# A nanobody at the histidine strand of TrmO

A histidine on a β-strand marks the middle of this site on TrmO, a bacterial tRNA (N6-threonylcarbamoyladenosine(37)-N6)-methyltransferase. Around it lie aliphatic side chains, small polar residues and a loop bearing both positive and negative charge. The binder is a nanobody, edited in steps that each start from the best design so far. All structures and binding effects here are computed predictions, and experiments might show something different.

Target sequence: MQPPLTIIGIIHSELKKLEDCPRQEDEEAPEASLTILPAFRAGIKDITAGDELLLFSWLHKADRQTLSTRPRNNPNKSLTGVFSTRSPNRPNPIGLHRVSVRSVSDTGVINVSGLEVLNQTPLIDIKSVSNK

Starting nanobody: QVQLQESGGGLVQAGGSLRLSCAASRSISEFVSMNWYRQPPGMQRELVATITTDGRTFYADSVKGRFTISRDRARNTVYLQMNSLKPEDTGVYYCNALGVRPGTLEIIHYWGQGTQVTVSS

Predicted complex (target, then binder):
Amino acid sequence: MQPPLTIIGIIHSELKKLEDCPRQEDEEAPEASLTILPAFRAGIKDITAGDELLLFSWLHKADRQTLSTRPRNNPNKSLTGVFSTRSPNRPNPIGLHRVSVRSVSDTGVINVSGLEVLNQTPLIDIKSVSNK
Amino acid sequence: QVQLQESGGGLVQAGGSLRLSCAASRSISEFVSMNWYRQPPGMQRELVATITTDGRTFYADSVKGRFTISRDRARNTVYLQMNSLKPEDTGVYYCNALGVRPGTLEIIHYWGQGTQVTVSS
Repeated sequence: MQPPLTIIGIIHSELKKLEDCPRQEDEEAPEASLTILPAFRAGIKDITAGDELLLFSWLHKADRQTLSTRPRNNPNKSLTGVFSTRSPNRPNPIGLHRVSVRSVSDTGVINVSGLEVLNQTPLIDIKSVSNK
Repeated sequence: QVQLQESGGGLVQAGGSLRLSCAASRSISEFVSMNWYRQPPGMQRELVATITTDGRTFYADSVKGRFTISRDRARNTVYLQMNSLKPEDTGVYYCNALGVRPGTLEIIHYWGQGTQVTVSS
């Protein structure tokens, strides 16, 4: 029996809808809230405003059978093995995000900037950024 | 088990207001967030508003500035104040609690039965 991954929190965000528009490279990612589950709140006790964090999300809507893709969905790019890309569709769809902490509530909510994920995305881990 | 009961729906003229209530059978502080969804006629259910455990709120663009989600933790009740209603706001409104199955990657949605909101032109 394999030990399972565990959700430690849920990400809430206002995600811009870019479905039919060209991507814009420039805008600040919207603010997001990391709601940390009660069982894991002790682990965030030393996180404070101004910290930078690495977040590991579970991209729960991804196609986990994808092994090849065109980078950034660009039809002019060759079909590339998924592990040479950052495609969310992959066998273990873990998202990696570097974020800045804006605030931490006493109810276990970490508010961050620099995060662009779908609303209600599971959070599976947080690591500090070395030499912050 | 989690039970959610909506109330406050009805018929209202465009420009009017309604306040929806959702009573929860357990403390609403146990959930990651409380949410309102709506299902317009012939369309898929869509997220309208979210309130997190610290009281931070998020809204769909179509309702921003007109709708306000709030809560009363002592009464285990969540509200949706809907102002400046438009015919496009017509639909069944569902209360939703978002949780997680401990020790897994599974998110859990708990749903109410829904309350009808009809906005006449």

Residues are numbered sequentially along each chain, not by an antibody scheme. In the starting complex, that histidine, target His12, touches binder Ser33, Thr52 and Phe58 and hydrogen-bonds to the first of them. CDR3 lies against the target's N-terminal segment, where binder Thr104 forms a backbone hydrogen bond with target Ile7. From the framework, binder Tyr37 hydrogen-bonds to target Gln120, and binder Lys64 forms a salt bridge with target Glu14.

## The flanks of CDR2 and CDR3

The first step changes binder Thr53 to Leu in CDR2, and is predicted to be neutral. Threonine only grazes target Thr35, Thr107 and Val109, whereas leucine settles against Thr35. That extra packing apparently adds little, and the starting design is retained.

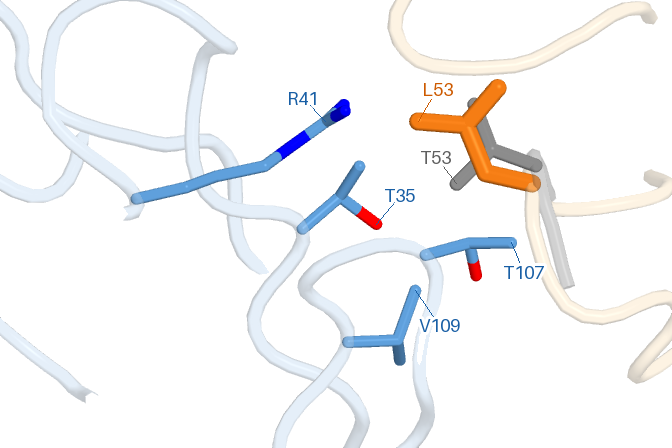
Binder Thr53 to Leu, with the old side chain in gray, the new one in orange, and target Thr35, Arg41, Thr107 and Val109 in blue. Each close-up shows one of several predicted models, with close polar atoms joined by dashes; the description keeps to bonds found in a majority of the models.

Changing binder Ile107 to Met in CDR3 also leaves predicted binding unchanged. Isoleucine just reaches target Ile7, Ile10, His60 and Pro122, and the longer, unbranched methionine makes fuller contact with the last three. The cost of ordering a flexible side chain may offset the closer fit. The edit is not kept.

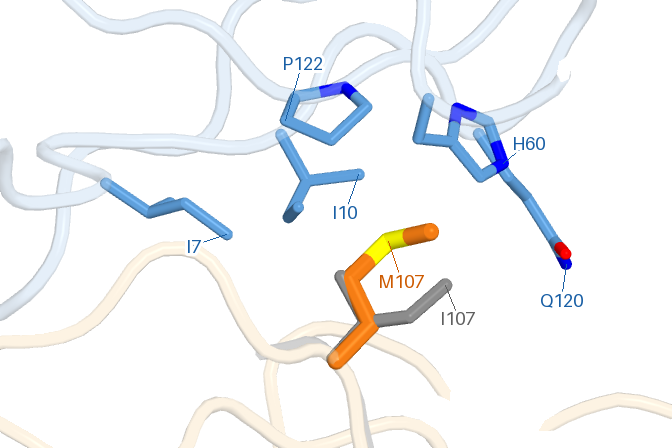
Binder Ile107 to Met, beside target Ile7, Ile10, His60, Gln120 and Pro122.

With binder Leu105 to Phe, also in CDR3, predicted affinity falls. Leucine rests on a hydrophobic patch formed by target Leu5 and Trp58. The ring keeps those partners and adds target Thr6, Ile7 and Ile124, so the contacts alone do not explain the loss. A rigid aromatic group may fit only at some cost to the loop's conformation. Leucine stays.

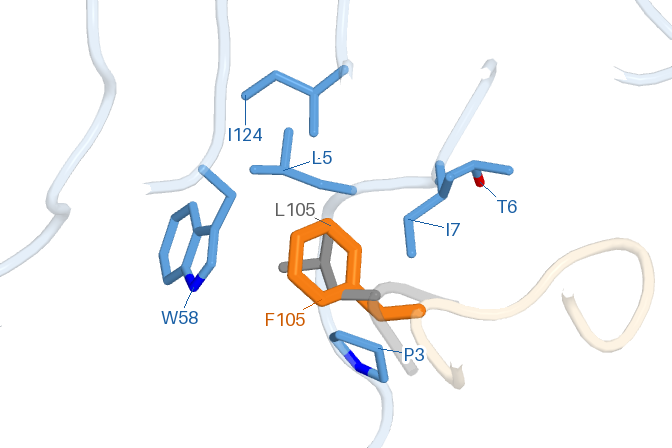
Binder Leu105 to Phe, among target Pro3, Leu5, Thr6, Ile7, Trp58 and Ile124.

## The target's His12 strand and the loops at either end

Binder Tyr59 to Leu, at the end of CDR2, is predicted to be neutral. Tyrosine brushes target Glu14, and leucine makes similarly faint contact with target Leu15. Neither side chain seems to carry much of the interface, and tyrosine is retained.

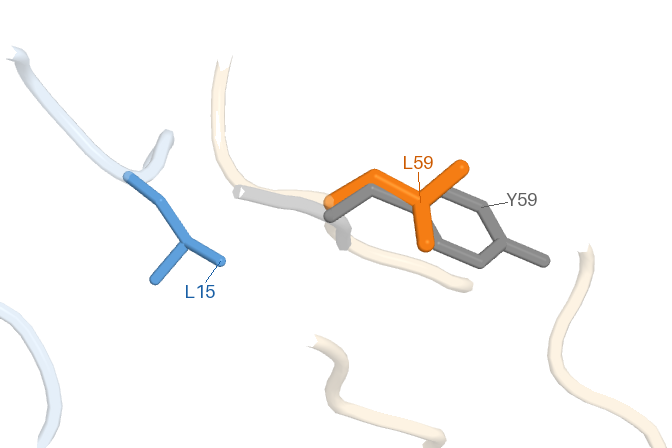
Binder Tyr59 to Leu, near target Leu15.

Next door, binder Phe58 to Trp is predicted to destabilize the complex. Phenylalanine lies across target His12, Ser13 and Ser33, while tryptophan leaves them for target Glu14. The larger indole probably cannot occupy the same seat, and so trades central packing for a peripheral contact. The edit is dropped.

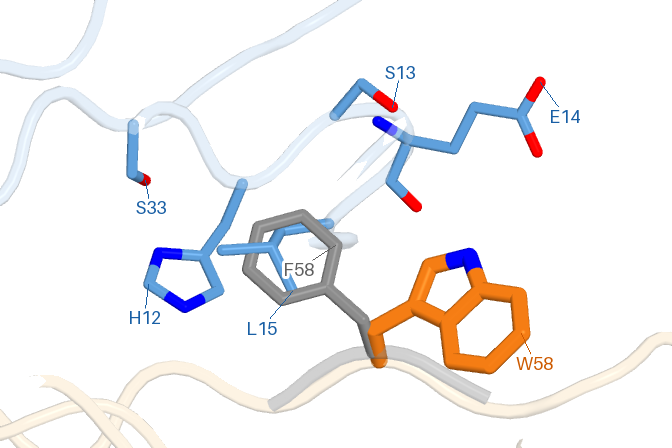
Binder Phe58 to Trp, with target His12, Ser13, Glu14, Leu15 and Ser33.

In CDR3, binder Gly103 to Ser greatly reduces predicted binding. Glycine skims target Pro4, Leu5 and Thr6, but the serine variant cannot be placed reliably on the target, so its contacts are unknown. Glycine permits close approaches and backbone angles that other residues find costly, and the loop may need either property here. Glycine remains.

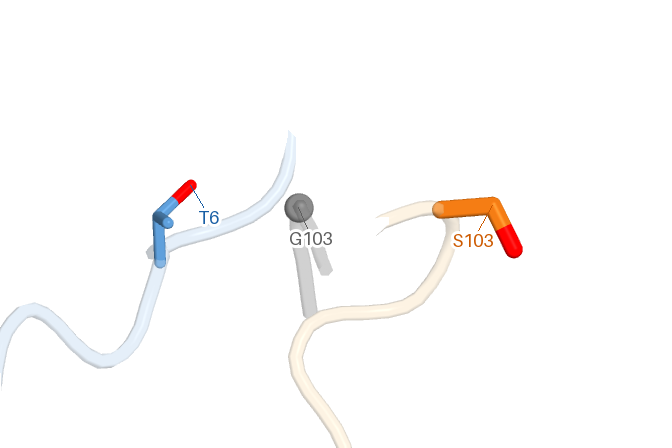
Binder Gly103 to Ser, with the variant laid onto the earlier design's pose beside target Thr6.

Binder Phe58 to Tyr leaves predicted affinity about where it was. The ring still covers target His12 and Ser13 and now reaches target Leu15, and the residue hydrogen-bonds to target Ser33 and the backbone of His12. A hydroxyl must give up water to make such bonds, which may explain the even balance. The starting design is still the best design so far.

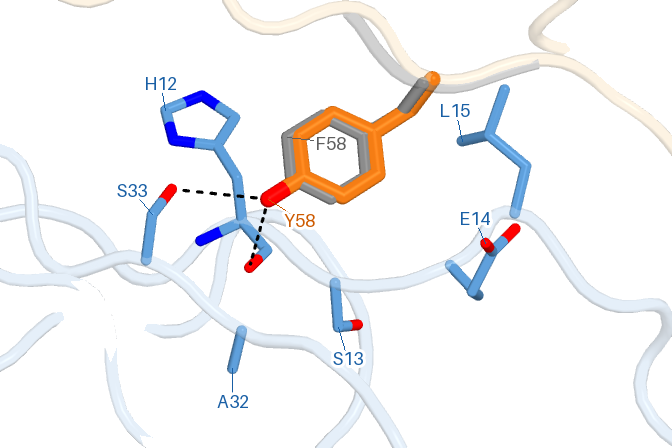
Binder Phe58 to Tyr, with target His12, Ser13, Glu14, Leu15, Ala32 and Ser33.

The next step pairs binder Asp54 to Val in CDR2 with Leu105 to Ile in CDR3, and the result is expected to be a weaker binder. Valine keeps aspartate's contact with target Val109 and adds target Thr107. Isoleucine, like leucine, sits on target Leu5 and Trp58. Elsewhere, binder Asn35 gains a hydrogen bond to target Gln120, but binder Ser33 loses both its hydrogen bond and its packing with target His12. That loosening at the center may account for the result, though it cannot be assigned to either edit. Neither is kept.

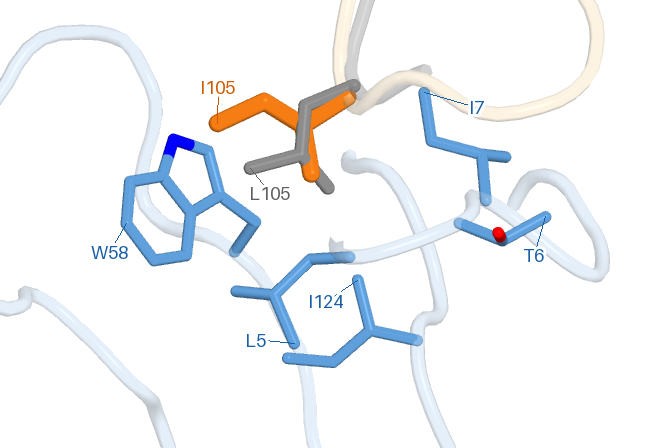
Binder Leu105 to Ile, among target Leu5, Thr6, Ile7, Trp58 and Ile124.

## The strand surface around target Ile10, Ser33 and Thr35

Together, binder Thr53 to Pro and Ile107 to Met are predicted to stabilize the complex. Proline lies against target Thr35 and Val109, which threonine only grazed, and neighboring binder Asp54 gains a backbone hydrogen bond with target Thr107. Methionine again fills the space by target Ile10, His60 and Pro122.

Since methionine alone is predicted to be neutral, proline appears to make the difference, by itself or in cooperation with it. Its ring restricts the backbone and may hold CDR2 in a shape suited to the target, as threonine and leucine would not. Both edits are carried forward in the new best design so far.

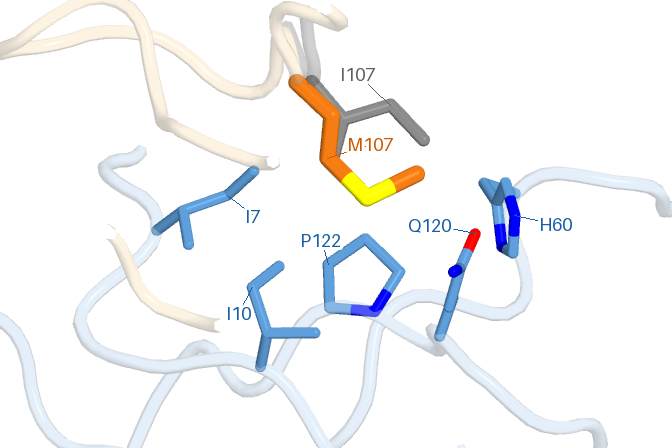
Binder Ile107 to Met, with target Ile7, Ile10, His60, Gln120 and Pro122.

On this background, binder Phe58 to Tyr is again predicted to be neutral. Tyrosine preserves the packing against target His12 and Ser13, and hydrogen-bonds to target Ser33 where phenylalanine simply touches it. The polar contact seems to bring no net gain, and the edit is not adopted.

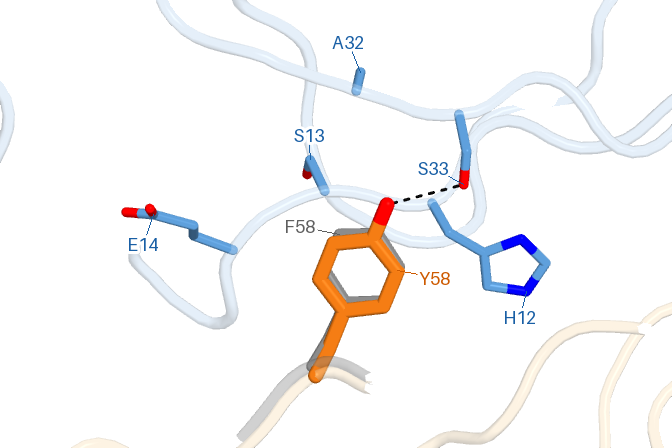
Binder Phe58 to Tyr, beside target His12, Ser13, Glu14, Ala32 and Ser33.

In CDR1, binder Val32 to Tyr is predicted to be deleterious. Valine sits on target Ile10 and Thr35, and tyrosine keeps both while extending to target Leu37. No lost contact explains the result, though a bulky ring with a polar tip may suit this largely aliphatic spot poorly. Valine stays.

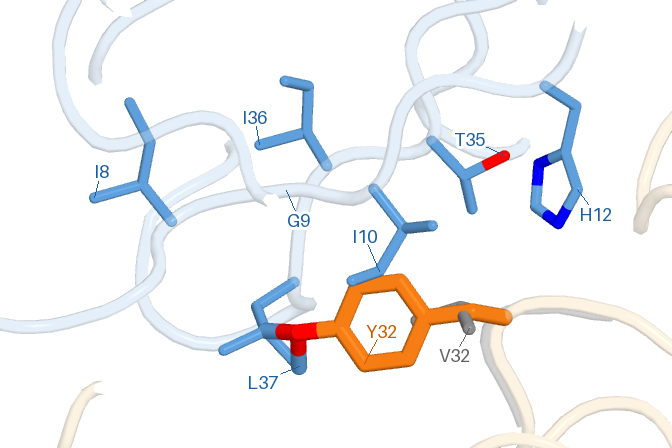
Binder Val32 to Tyr, with target Ile8, Gly9, Ile10, His12, Thr35, Ile36 and Leu37.

## CDR3 between target Ile7 and Gln120

When binder Gly103 to Asp is combined with Thr104 to Ile, predicted affinity falls sharply. Glycine lightly touches target Leu5 and Thr6, whereas aspartate finds no lasting partner. Isoleucine leans on target Thr6, but threonine's backbone hydrogen bond with target Ile7 is gone, and binder Arg56 no longer packs against target Asn111.

Losing a bond between backbones suggests that the loop has shifted. This agrees with the serine result at position 103, although the isoleucine may contribute too. Both edits are discarded.

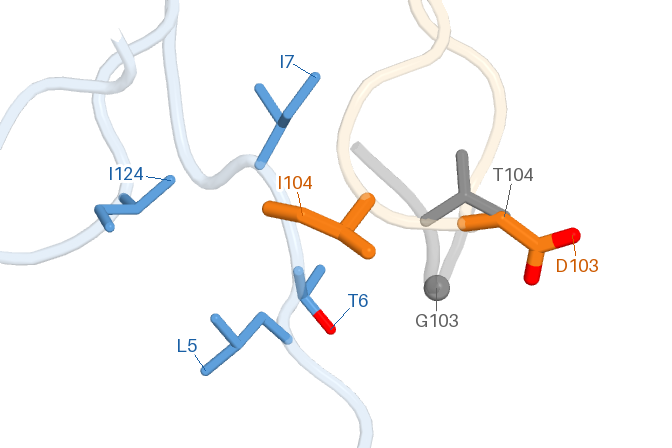
Binder Gly103 to Asp and Thr104 to Ile, with target Leu5, Thr6, Ile7 and Ile124.

Binder Leu98 to Arg, near the start of CDR3, is predicted to be strongly deleterious. Leucine rests against target Gln120, and the arginine variant has no dependable bound arrangement to compare with it. Plausibly, a long, charged side chain finds neither room nor a compensating charge here. Leucine is retained.

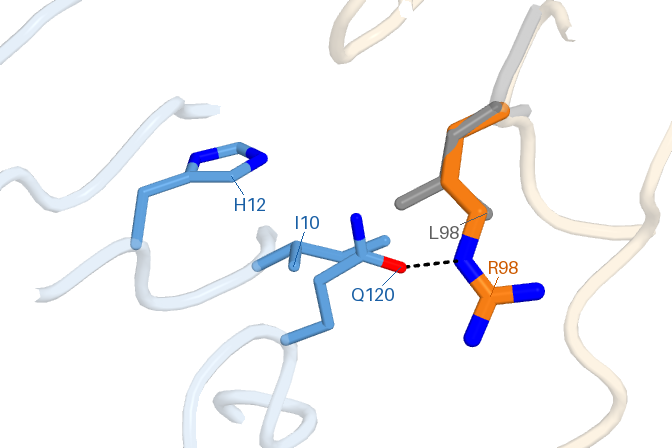
Binder Leu98 to Arg, near target Ile10, His12 and Gln120.

## The CDR2 face and its polar rim

The design carrying binder Thr52 to Arg and Tyr59 to Leu is expected to be a much weaker binder. Before the edits, threonine lies against target His12 and tyrosine just reaches target Leu15. Afterward, the nanobody's position is too uncertain for contacts to be read. The leucine edit alone is predicted to be neutral in the starting design, so crowding of the histidine by arginine is the likelier cause, though that edit is not tested separately. Neither is kept.

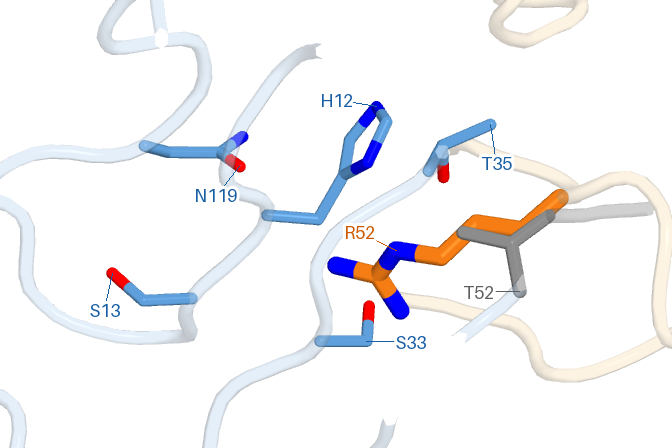
Binder Thr52 to Arg, with target His12, Ser13, Ser33, Thr35 and Asn119.

Binder Asn35 to Ala in CDR1, together with Asp54 to Ser, reduces predicted binding. Alanine gives up asparagine's faint contact with target Gln120. Serine keeps the backbone hydrogen bond with target Thr107 and the packing against target Val109, but lacks aspartate's contact with target Ser105 and its hydrogen bond to target Asn111. Binder Arg56 also loses its packing against that asparagine. Both shorter side chains thus forfeit contacts, and their shares in the outcome cannot be separated. The best design so far stands.

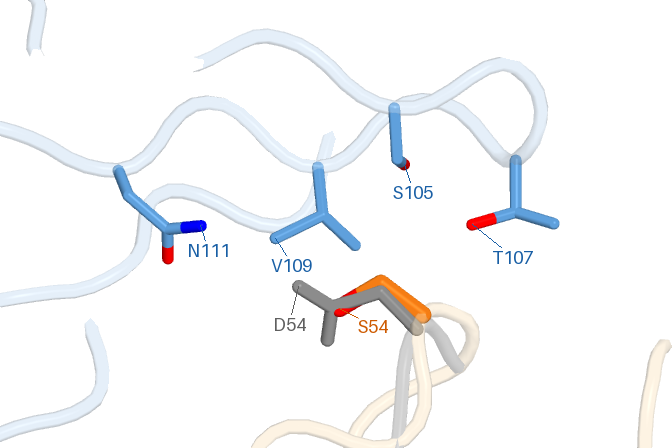
Binder Asp54 to Ser, beside target Ser105, Thr107, Val109 and Asn111.

With binder Phe58 to Arg, predicted affinity rises. Like the ring it replaces, arginine lies along target His12 and Ser13, and it also hydrogen-bonds to target Ser33. The charged contacts nearby rearrange: binder Asp61 gains packing and a salt bridge with target Lys16, while binder Arg56 loses its salt bridge with target Glu31 and its packing against target Asn111.

Tyrosine also bonds to target Ser33 without predicted benefit, so that bond is unlikely to be the whole reason. A slender, flexible side chain may preserve the central packing that tryptophan loses while letting the rim settle into better charge pairing. The edit is carried forward.

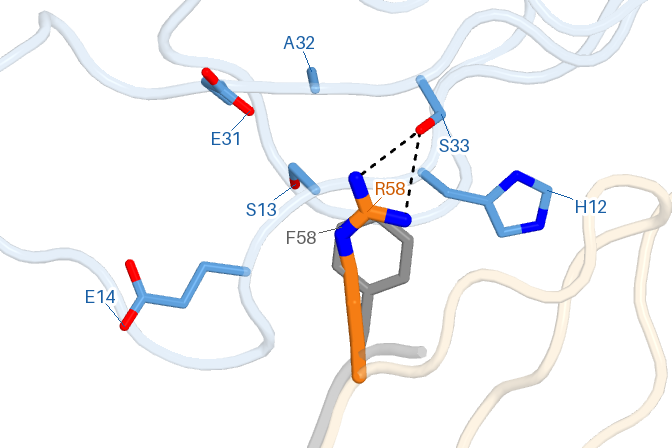
Binder Phe58 to Arg, with target His12, Ser13, Glu14, Glu31, Ala32 and Ser33.

## The interface as a whole

The best design overall carries Thr53 to Pro, Phe58 to Arg and Ile107 to Met. It is expected to be a much stronger binder than the starting nanobody, although its interface is predicted with only moderate confidence.

Final nanobody: QVQLQESGGGLVQAGGSLRLSCAASRSISEFVSMNWYRQPPGMQRELVATITPDGRTRYADSVKGRFTISRDRARNTVYLQMNSLKPEDTGVYYCNALGVRPGTLEMIHYWGQGTQVTVSS

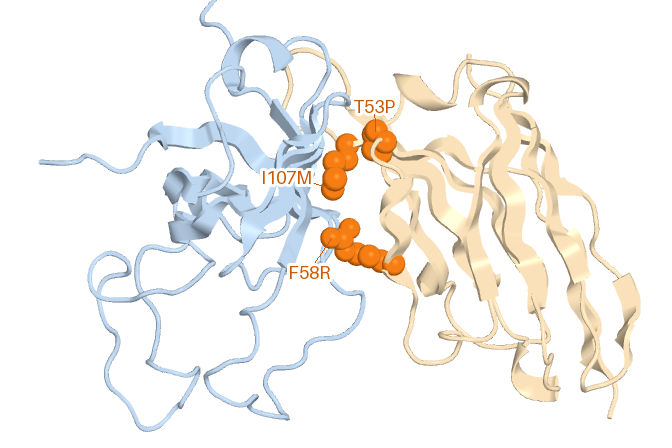
The whole final complex, with the target in pale blue, the binder in pale orange and the side chains that differ from the start as orange spheres.

At the center, the predictions favor surrounding target His12 with small residues at binder Ser33 and Thr52 and a side chain at position 58 that lies along the histidine. Arginine does best there among those tried, ahead of phenylalanine and tyrosine. Against target Thr35 and Val109, they favor binder Pro53, tested only alongside Met107, which covers target Ile10, His60 and Pro122. Binder Asp54 is worth keeping, though its replacements all come with a second edit. At the rim of the final model, binder Asp61 and Lys64 pair with target Lys16 and Glu14 respectively, although Asp61 also sits near the like charge of Glu14.

In CDR3, the predictions favor leucine at binder position 98 against target Gln120, glycine at 103, an intact backbone bond from binder Thr104 to target Ile7, and leucine at 105 on target Leu5 and Trp58. They argue against aromatic rings at binder positions 32 and 105, tryptophan at 58, and arginine at 98 and probably at 52. On this surface, touching more of the target is not enough to improve predicted binding, and the favored side chains are those that preserve the grip on the histidine and the close fit of the loops.